Designing a nanobody against a Dermabacter WXG100 protein

A glutamate on one of the target's helices stands out at this site, ringed by aromatic side chains and an arginine from the starting nanobody. The target is a WXG100 family type VII secretion target from Dermabacter.

Target sequence: MMKGMDPGSVETMAGELESLAVSLRDTGSNAVNMVQSLEWAGEDRENFLAQLGTLAHAGDDNAARLGLLAENARGQVAEQRAASSAG

Starting nanobody: EVQLVESGGGLVQAGGSLRLSCAASGRTDSIYAMGWFRQAPGKERTFVARIRWSDGSTYYADSVKGRFTISRDNAKNTVYLQMNSLKPEDTAIYYCAAGPLISGLLLYVYWGQGTQVTVSS

That glutamate is target Glu46, and around it sit the binder's framework Phe37 and Phe47, CDR2 Arg50 and Tyr59, and CDR3 Tyr108. Other CDR3 residues lie along the helices, touching target Val32, Val35, Leu49, Leu52 and His57. Numbering is sequential along each chain, not by an antibody scheme.

Every structure and binding outcome here is computed rather than measured. Each design changes the baseline, meaning the best nanobody so far, and is compared with it.

1. What does Leu106Phe do in CDR3? Prediction: The design ranks higher and becomes the baseline. The leucine only grazes target Glu46 and Leu49, and the phenylalanine grazes Leu49 alone. Its neighbours, however, gain packing: Leu105 against target Gln36, Leu107 against Leu49 and Tyr108 against Glu46. The ring probably helps indirectly, by settling the loop.

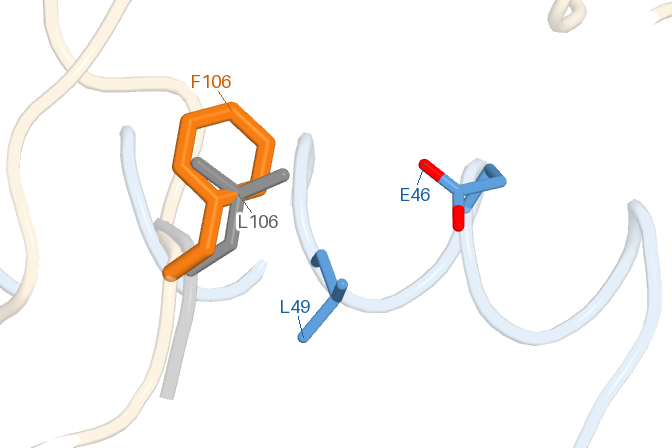
Leu106Phe near Glu46 and Leu49, with the old side chain gray, the new one orange and target residues blue. The close-ups each come from a single predicted structure, whose polar contacts are dashed; the text counts only contacts that most of the models share.

2. How does Leu107Asn fare, one step along CDR3? Prediction: The modelled interaction gets far weaker. Leu107 rests on target Leu49, Leu52 and Gly53, whereas the asparagine design has no reliable placement. An amide seeks hydrogen bonds, which this nonpolar patch is presumably ill equipped to supply.

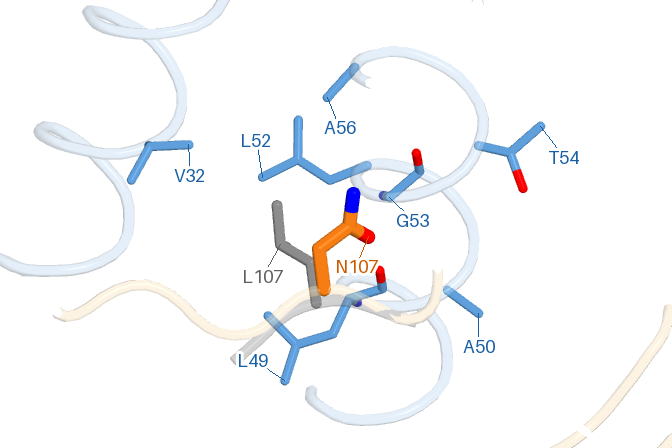
Leu107Asn laid onto the baseline pose, near target Leu49, Leu52 and Gly53.

3. Does Gly104Arg in CDR3 make a difference? Prediction: The ranking is about the same, and the baseline keeps glycine. Both residues merely brush target Gln36, so the long, charged side chain apparently finds room but no partner.

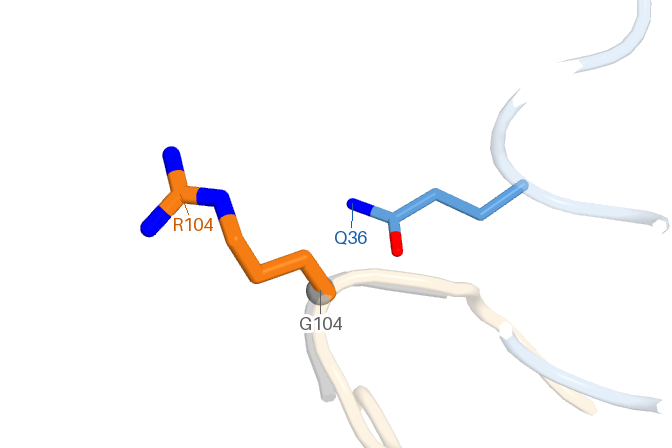
Gly104Arg beside target Gln36.

4. What about a smaller side chain there, with Gly104Ser? Prediction: This design is predicted to bind worse. Serine turns glycine's faint contact with target Gln36 into a hydrogen bond, but binder Arg50 stops packing against target Glu46. That loss may outweigh the gain, so a new hydrogen bond has to be judged with the whole interface in view.

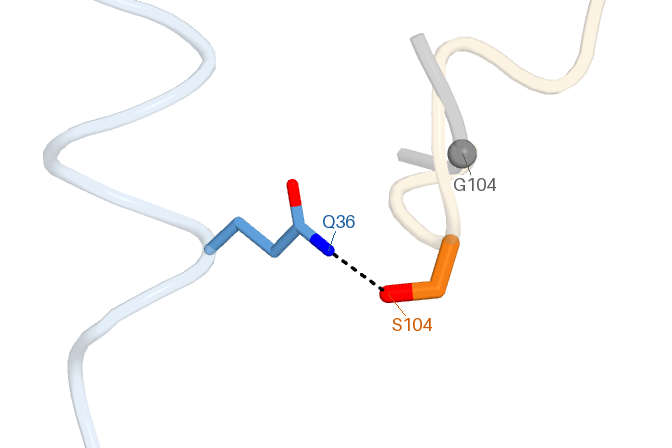
Gly104Ser beside target Gln36.

5. What follows from Arg50Tyr + Leu107His, spanning CDR2 and CDR3? Prediction: The design ranks far lower, and no dependable complex emerges. Tyrosine cannot reproduce arginine's salt bridge to target Glu46, and histidine brings a polar ring where leucine meets target Leu49 and Leu52. Either change could be responsible.

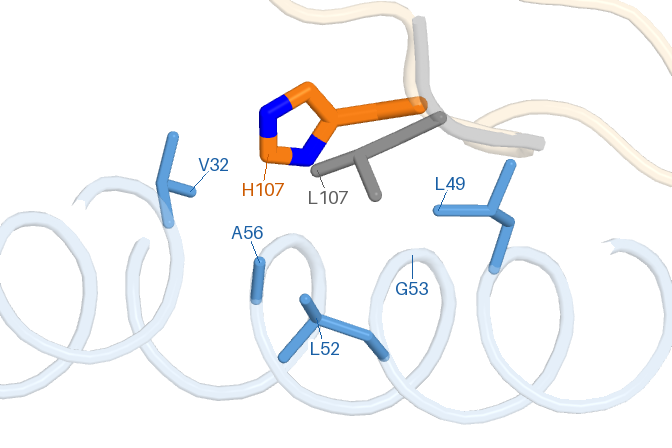
Leu107His laid onto the baseline pose, near target Val32, Leu49 and Leu52.

6. How does Arg50Phe do by itself? Prediction: The modelled interaction gets weaker. Like arginine, phenylalanine lies against target Glu46, but it forms no salt bridge. This suggests that, in the present baseline, the charge contributes something that packing alone does not replace.

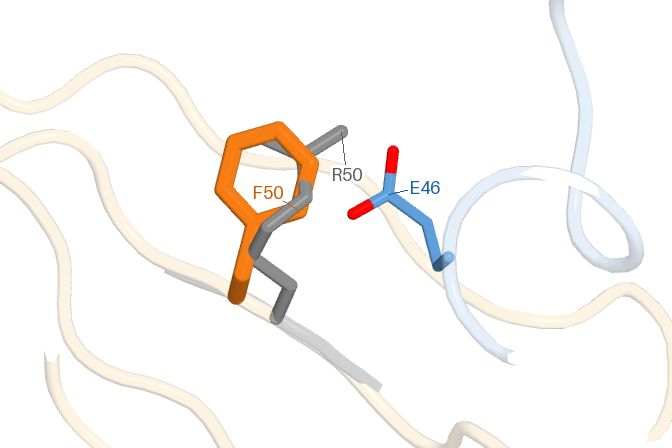
Arg50Phe next to target Glu46.

7. Where does Arg50Thr + Leu107Asp rank? Prediction: It ranks far lower, without a trustworthy binding arrangement. Threonine removes the charge that pairs with target Glu46, while aspartate offers a carboxylate to the target's leucine patch. Stripping water from a charge is costly, though this pair cannot show how much each change matters.

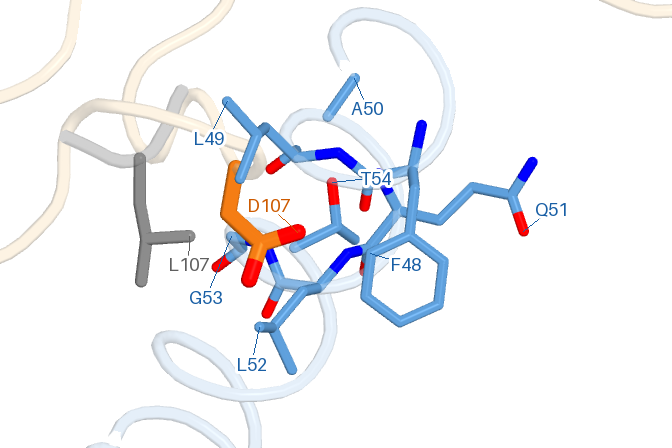
Leu107Asp laid onto the baseline pose, near target Leu49, Leu52 and Gly53.

8. What if position 107 stays hydrophobic, with Leu107Phe? Prediction: The predicted affinity is far lower. The nanobody can no longer be placed with confidence, so hydrophobicity alone seems insufficient. Leucine's branched shape probably fits against target Leu49, Leu52 and Gly53 in a way that a larger, flat ring cannot.

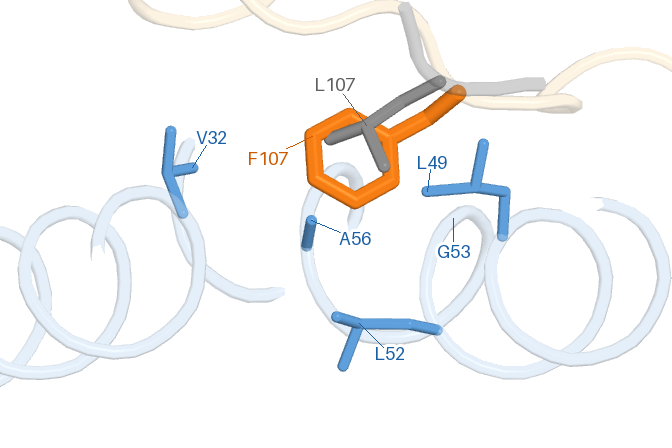
Leu107Phe among target Val32, Leu49, Leu52, Gly53 and Ala56.

9. And if it shrinks, with Leu107Ser? Prediction: This design is predicted to bind far worse, again with no settled pose. Serine is polar and probably too short to cover the patch that leucine occupies. Taken with phenylalanine, it suggests that both size and chemistry count here.

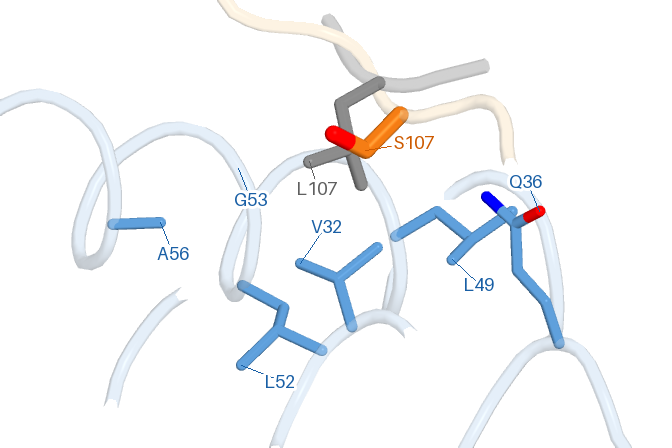
Leu107Ser near target Val32, Leu49, Leu52 and Gly53.

10. What does Ser103Asn bring to CDR3? Prediction: The predicted affinity is essentially unchanged, and serine stays. Ser103 makes a backbone hydrogen bond with target Gln36, whereas asparagine skims Ser29, Val32, Asn33 and Gln36. Those light contacts may roughly offset the missing bond.

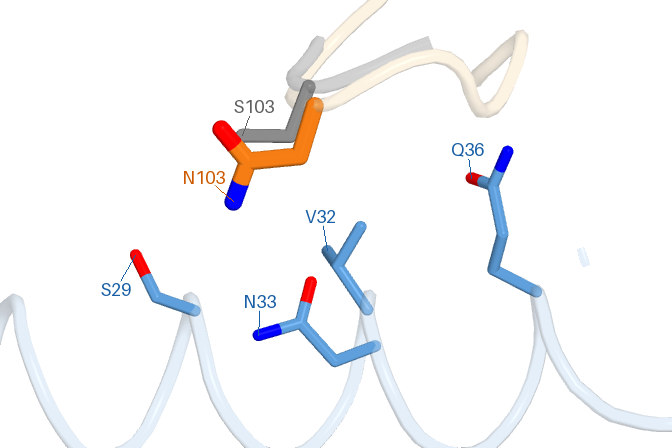
Ser103Asn with target Ser29, Val32, Asn33 and Gln36.

11. How does Arg50Lys + Gly104Pro compare? Prediction: The modelled interaction gets far weaker, and the binder's position becomes uncertain. Lysine keeps the charge but lacks the forked tip that arginine presents to target Glu46. Proline restricts the backbone where glycine passes target Gln36. A distorted loop is plausible, but neither change is isolated.

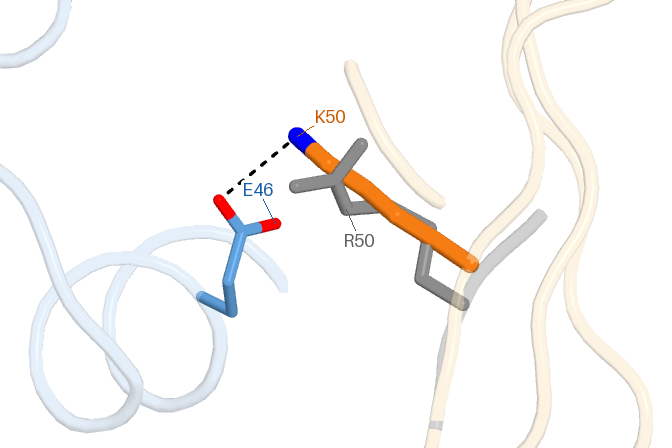
Arg50Lys next to target Glu46.

12. What comes of Gly104Val + Tyr108Val, both in CDR3? Prediction: The design ranks far lower and yields no convincing complex. Tyr108 hydrogen-bonds to target Glu46 and lies against Glu46, Leu49 and Ala50. Valine has neither its reach nor its hydroxyl, although stiffening the loop at position 104 could also contribute.

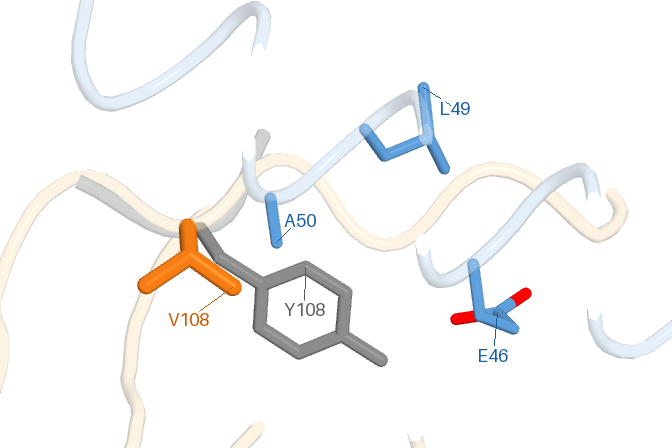
Tyr108Val laid onto the baseline pose, near target Glu46, Leu49 and Ala50.

13. What happens with Ser103Gly + Phe106Leu, which restores the starting leucine? Prediction: The predicted affinity is lower. Glycine loses the backbone hydrogen bond with target Gln36, and Leu106, like the phenylalanine, hardly meets the target. Binder Val109 gains contact with target Gly53, but the packing that Leu105, Leu107 and Tyr108 acquire in design 1 disappears. This reversal supports an indirect role for Phe106, though glycine may share the blame.

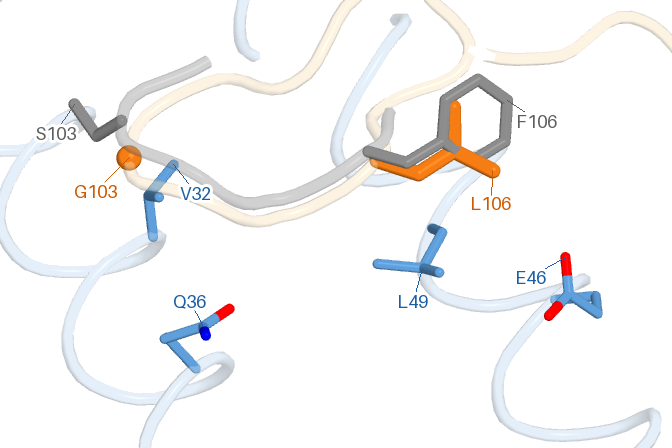
Ser103Gly + Phe106Leu with target Val32, Gln36, Glu46 and Leu49.

14. What is the effect of Arg52Met + Pro100Leu, in CDR2 and CDR3? Prediction: The design ranks lower. Neither position touches the target steadily, before or after. Elsewhere, binder Phe106 and Tyr110 gain packing against target Leu49 and His57 respectively, while Arg50 and Leu105 lose theirs against Glu46 and Gln36. These mixed shifts do not clearly explain the result.

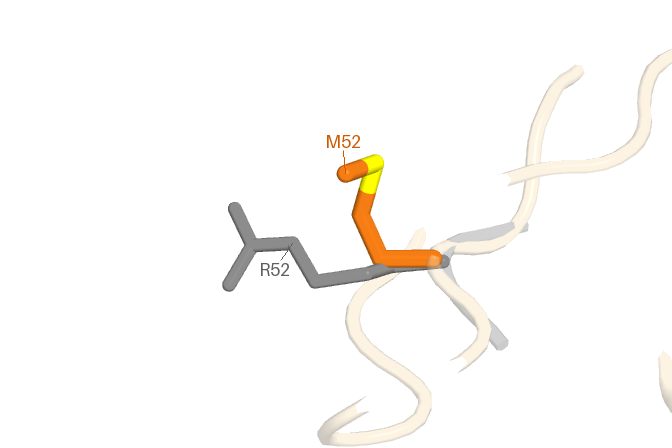
Arg52Met, with no target residue close enough to draw.

15. How does Val109Tyr fare, further along CDR3? Prediction: The modelled interaction gets stronger, and this design becomes the baseline. Valine rests only on target His57, while tyrosine spans Ala56, His57 and Asp60 and hydrogen-bonds to Asp60. Binder Tyr110 also meets His57, and framework Trp111 hydrogen-bonds to target Thr54, although Arg50 loses its packing against Glu46. A long ring with a polar tip seems well suited to this partly charged stretch of helix.

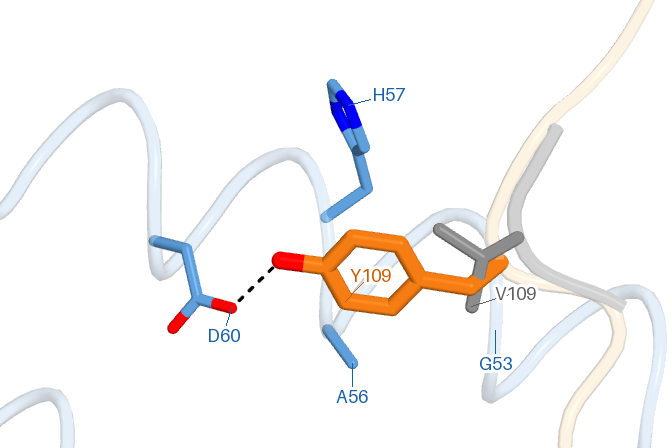
Val109Tyr with target Gly53, Ala56, His57 and Asp60.

16. What does Ser103Asn + Leu107Glu do to this baseline? Prediction: The design is predicted to bind worse. Asn103 loses the bond with target Gln36, and Glu107 keeps Gly53 but trades Leu49 and Leu52 for Val32. Binder Leu105 shifts from target Val35 and Leu49 to Asn33. New hydrogen bonds, from binder Arg45 to target Thr54 and between the backbones of Tyr108 and target Leu49, apparently fail to repay the lost nonpolar packing.

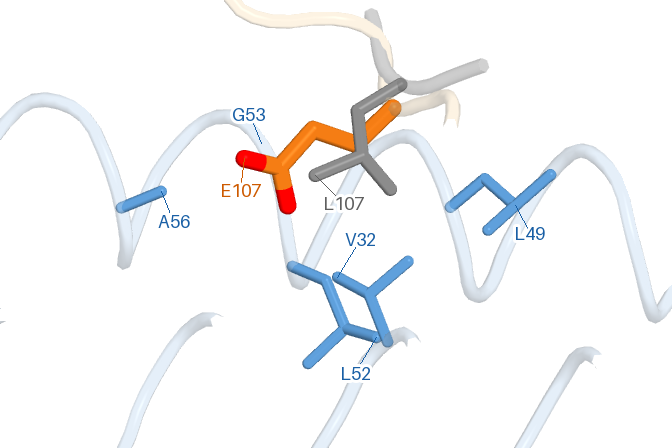
Leu107Glu among target Val32, Leu49, Leu52, Gly53 and Ala56.

17. Where does Tyr108His + Tyr110Gly in CDR3 land? Prediction: It ranks far lower, with no reliable docking geometry. Histidine is shorter than tyrosine and may miss the hydrogen bond to target Glu46, while glycine removes the ring that lies on target His57. Their separate costs are unknown.

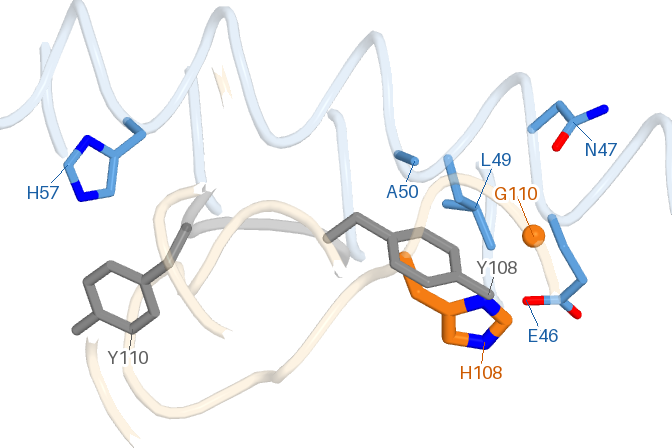
Tyr108His + Tyr110Gly with target Glu46, Leu49, Ala50 and His57.

18. What about Tyr108Ile alone? Prediction: The predicted affinity is far lower, and the pose is unresolved. Isoleucine is nonpolar, but it offers no hydroxyl to target Glu46 and no flat face to Leu49 and Ala50. This single change points to Tyr108 as an anchor, without separating the value of its ring from that of its hydroxyl.

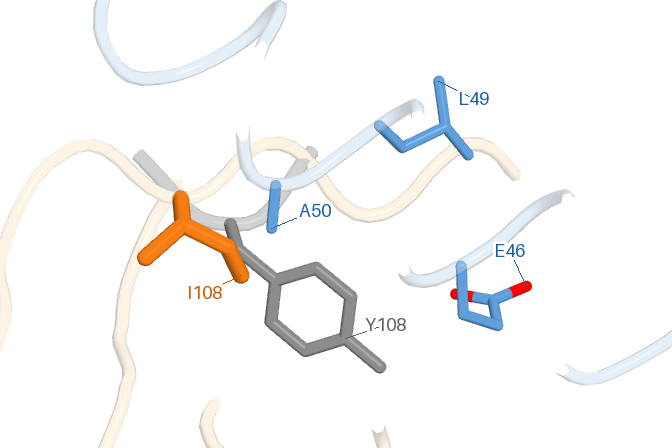
Tyr108Ile near target Glu46, Leu49 and Ala50.

19. What results from Pro100Arg + Ile102Tyr, early in CDR3? Prediction: The design ranks higher and becomes the baseline. Proline has no steady contact, whereas arginine forms a salt bridge with target Asp60. Isoleucine only grazes target Val32, whereas tyrosine lies on Gly28 and Val32. Binder Leu107 also reaches those two residues, and Tyr108 gains a hydrogen bond between its backbone and that of target Leu49. These gains seem to outweigh losing Arg50's salt bridge to Glu46 and Leu105's contact with Leu49, though the credit belongs to the pair.

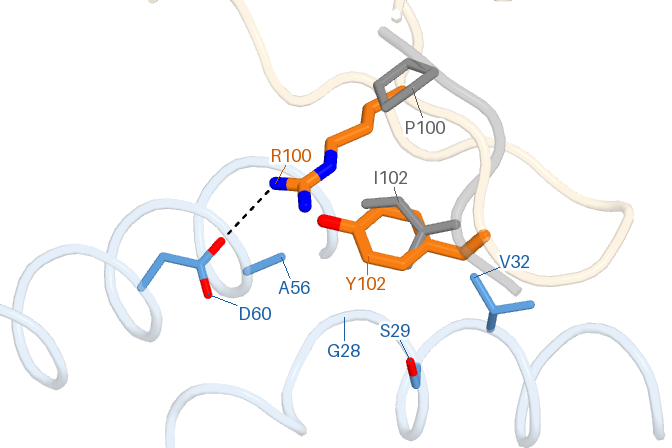
Pro100Arg + Ile102Tyr with target Gly28, Ser29, Val32, Ala56 and Asp60.

The best design overall carries Pro100Arg + Ile102Tyr + Leu106Phe + Val109Tyr. It ranks far higher than the starting nanobody, and its interface is predicted with moderate confidence.

Final nanobody: EVQLVESGGGLVQAGGSLRLSCAASGRTDSIYAMGWFRQAPGKERTFVARIRWSDGSTYYADSVKGRFTISRDNAKNTVYLQMNSLKPEDTAIYYCAAGRLYSGLFLYYYWGQGTQVTVSS

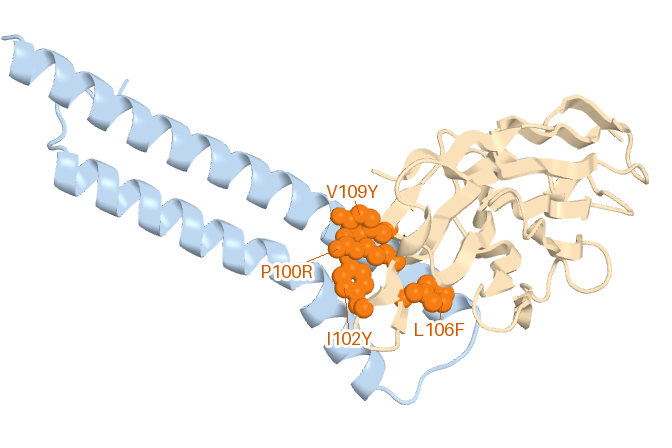
The whole final complex, with the target pale blue, the binder pale orange and the side chains that differ from the start as orange spheres.

What, then, does this target want from a binder? The predictions favor a CDR3 anchored by Leu107 and Tyr108. Position 107 calls for a medium, branched, nonpolar side chain against target Leu49, Leu52 and Gly53. Position 108 calls for tyrosine, which covers Leu49 and Ala50 while hydrogen-bonding to Glu46. Phe106 appears to support both indirectly.

Around this core, the predictions favor Tyr109 reaching target Asp60, and the combination of Arg100 near that same acid with Tyr102 over Gly28 and Val32. Binder Phe37, Phe47, Tyr59, Leu105 and Trp111 supply further packing, though no design tests them. Arginine outranks phenylalanine at position 50, yet the best design does without its salt bridge.

The predictions disfavor polar, charged or aromatic replacements for Leu107, and smaller replacements for Tyr108. Nothing tried at positions 103 or 104 improves on serine and glycine, and an added hydrogen bond is no guarantee of a higher rank when packing is lost elsewhere.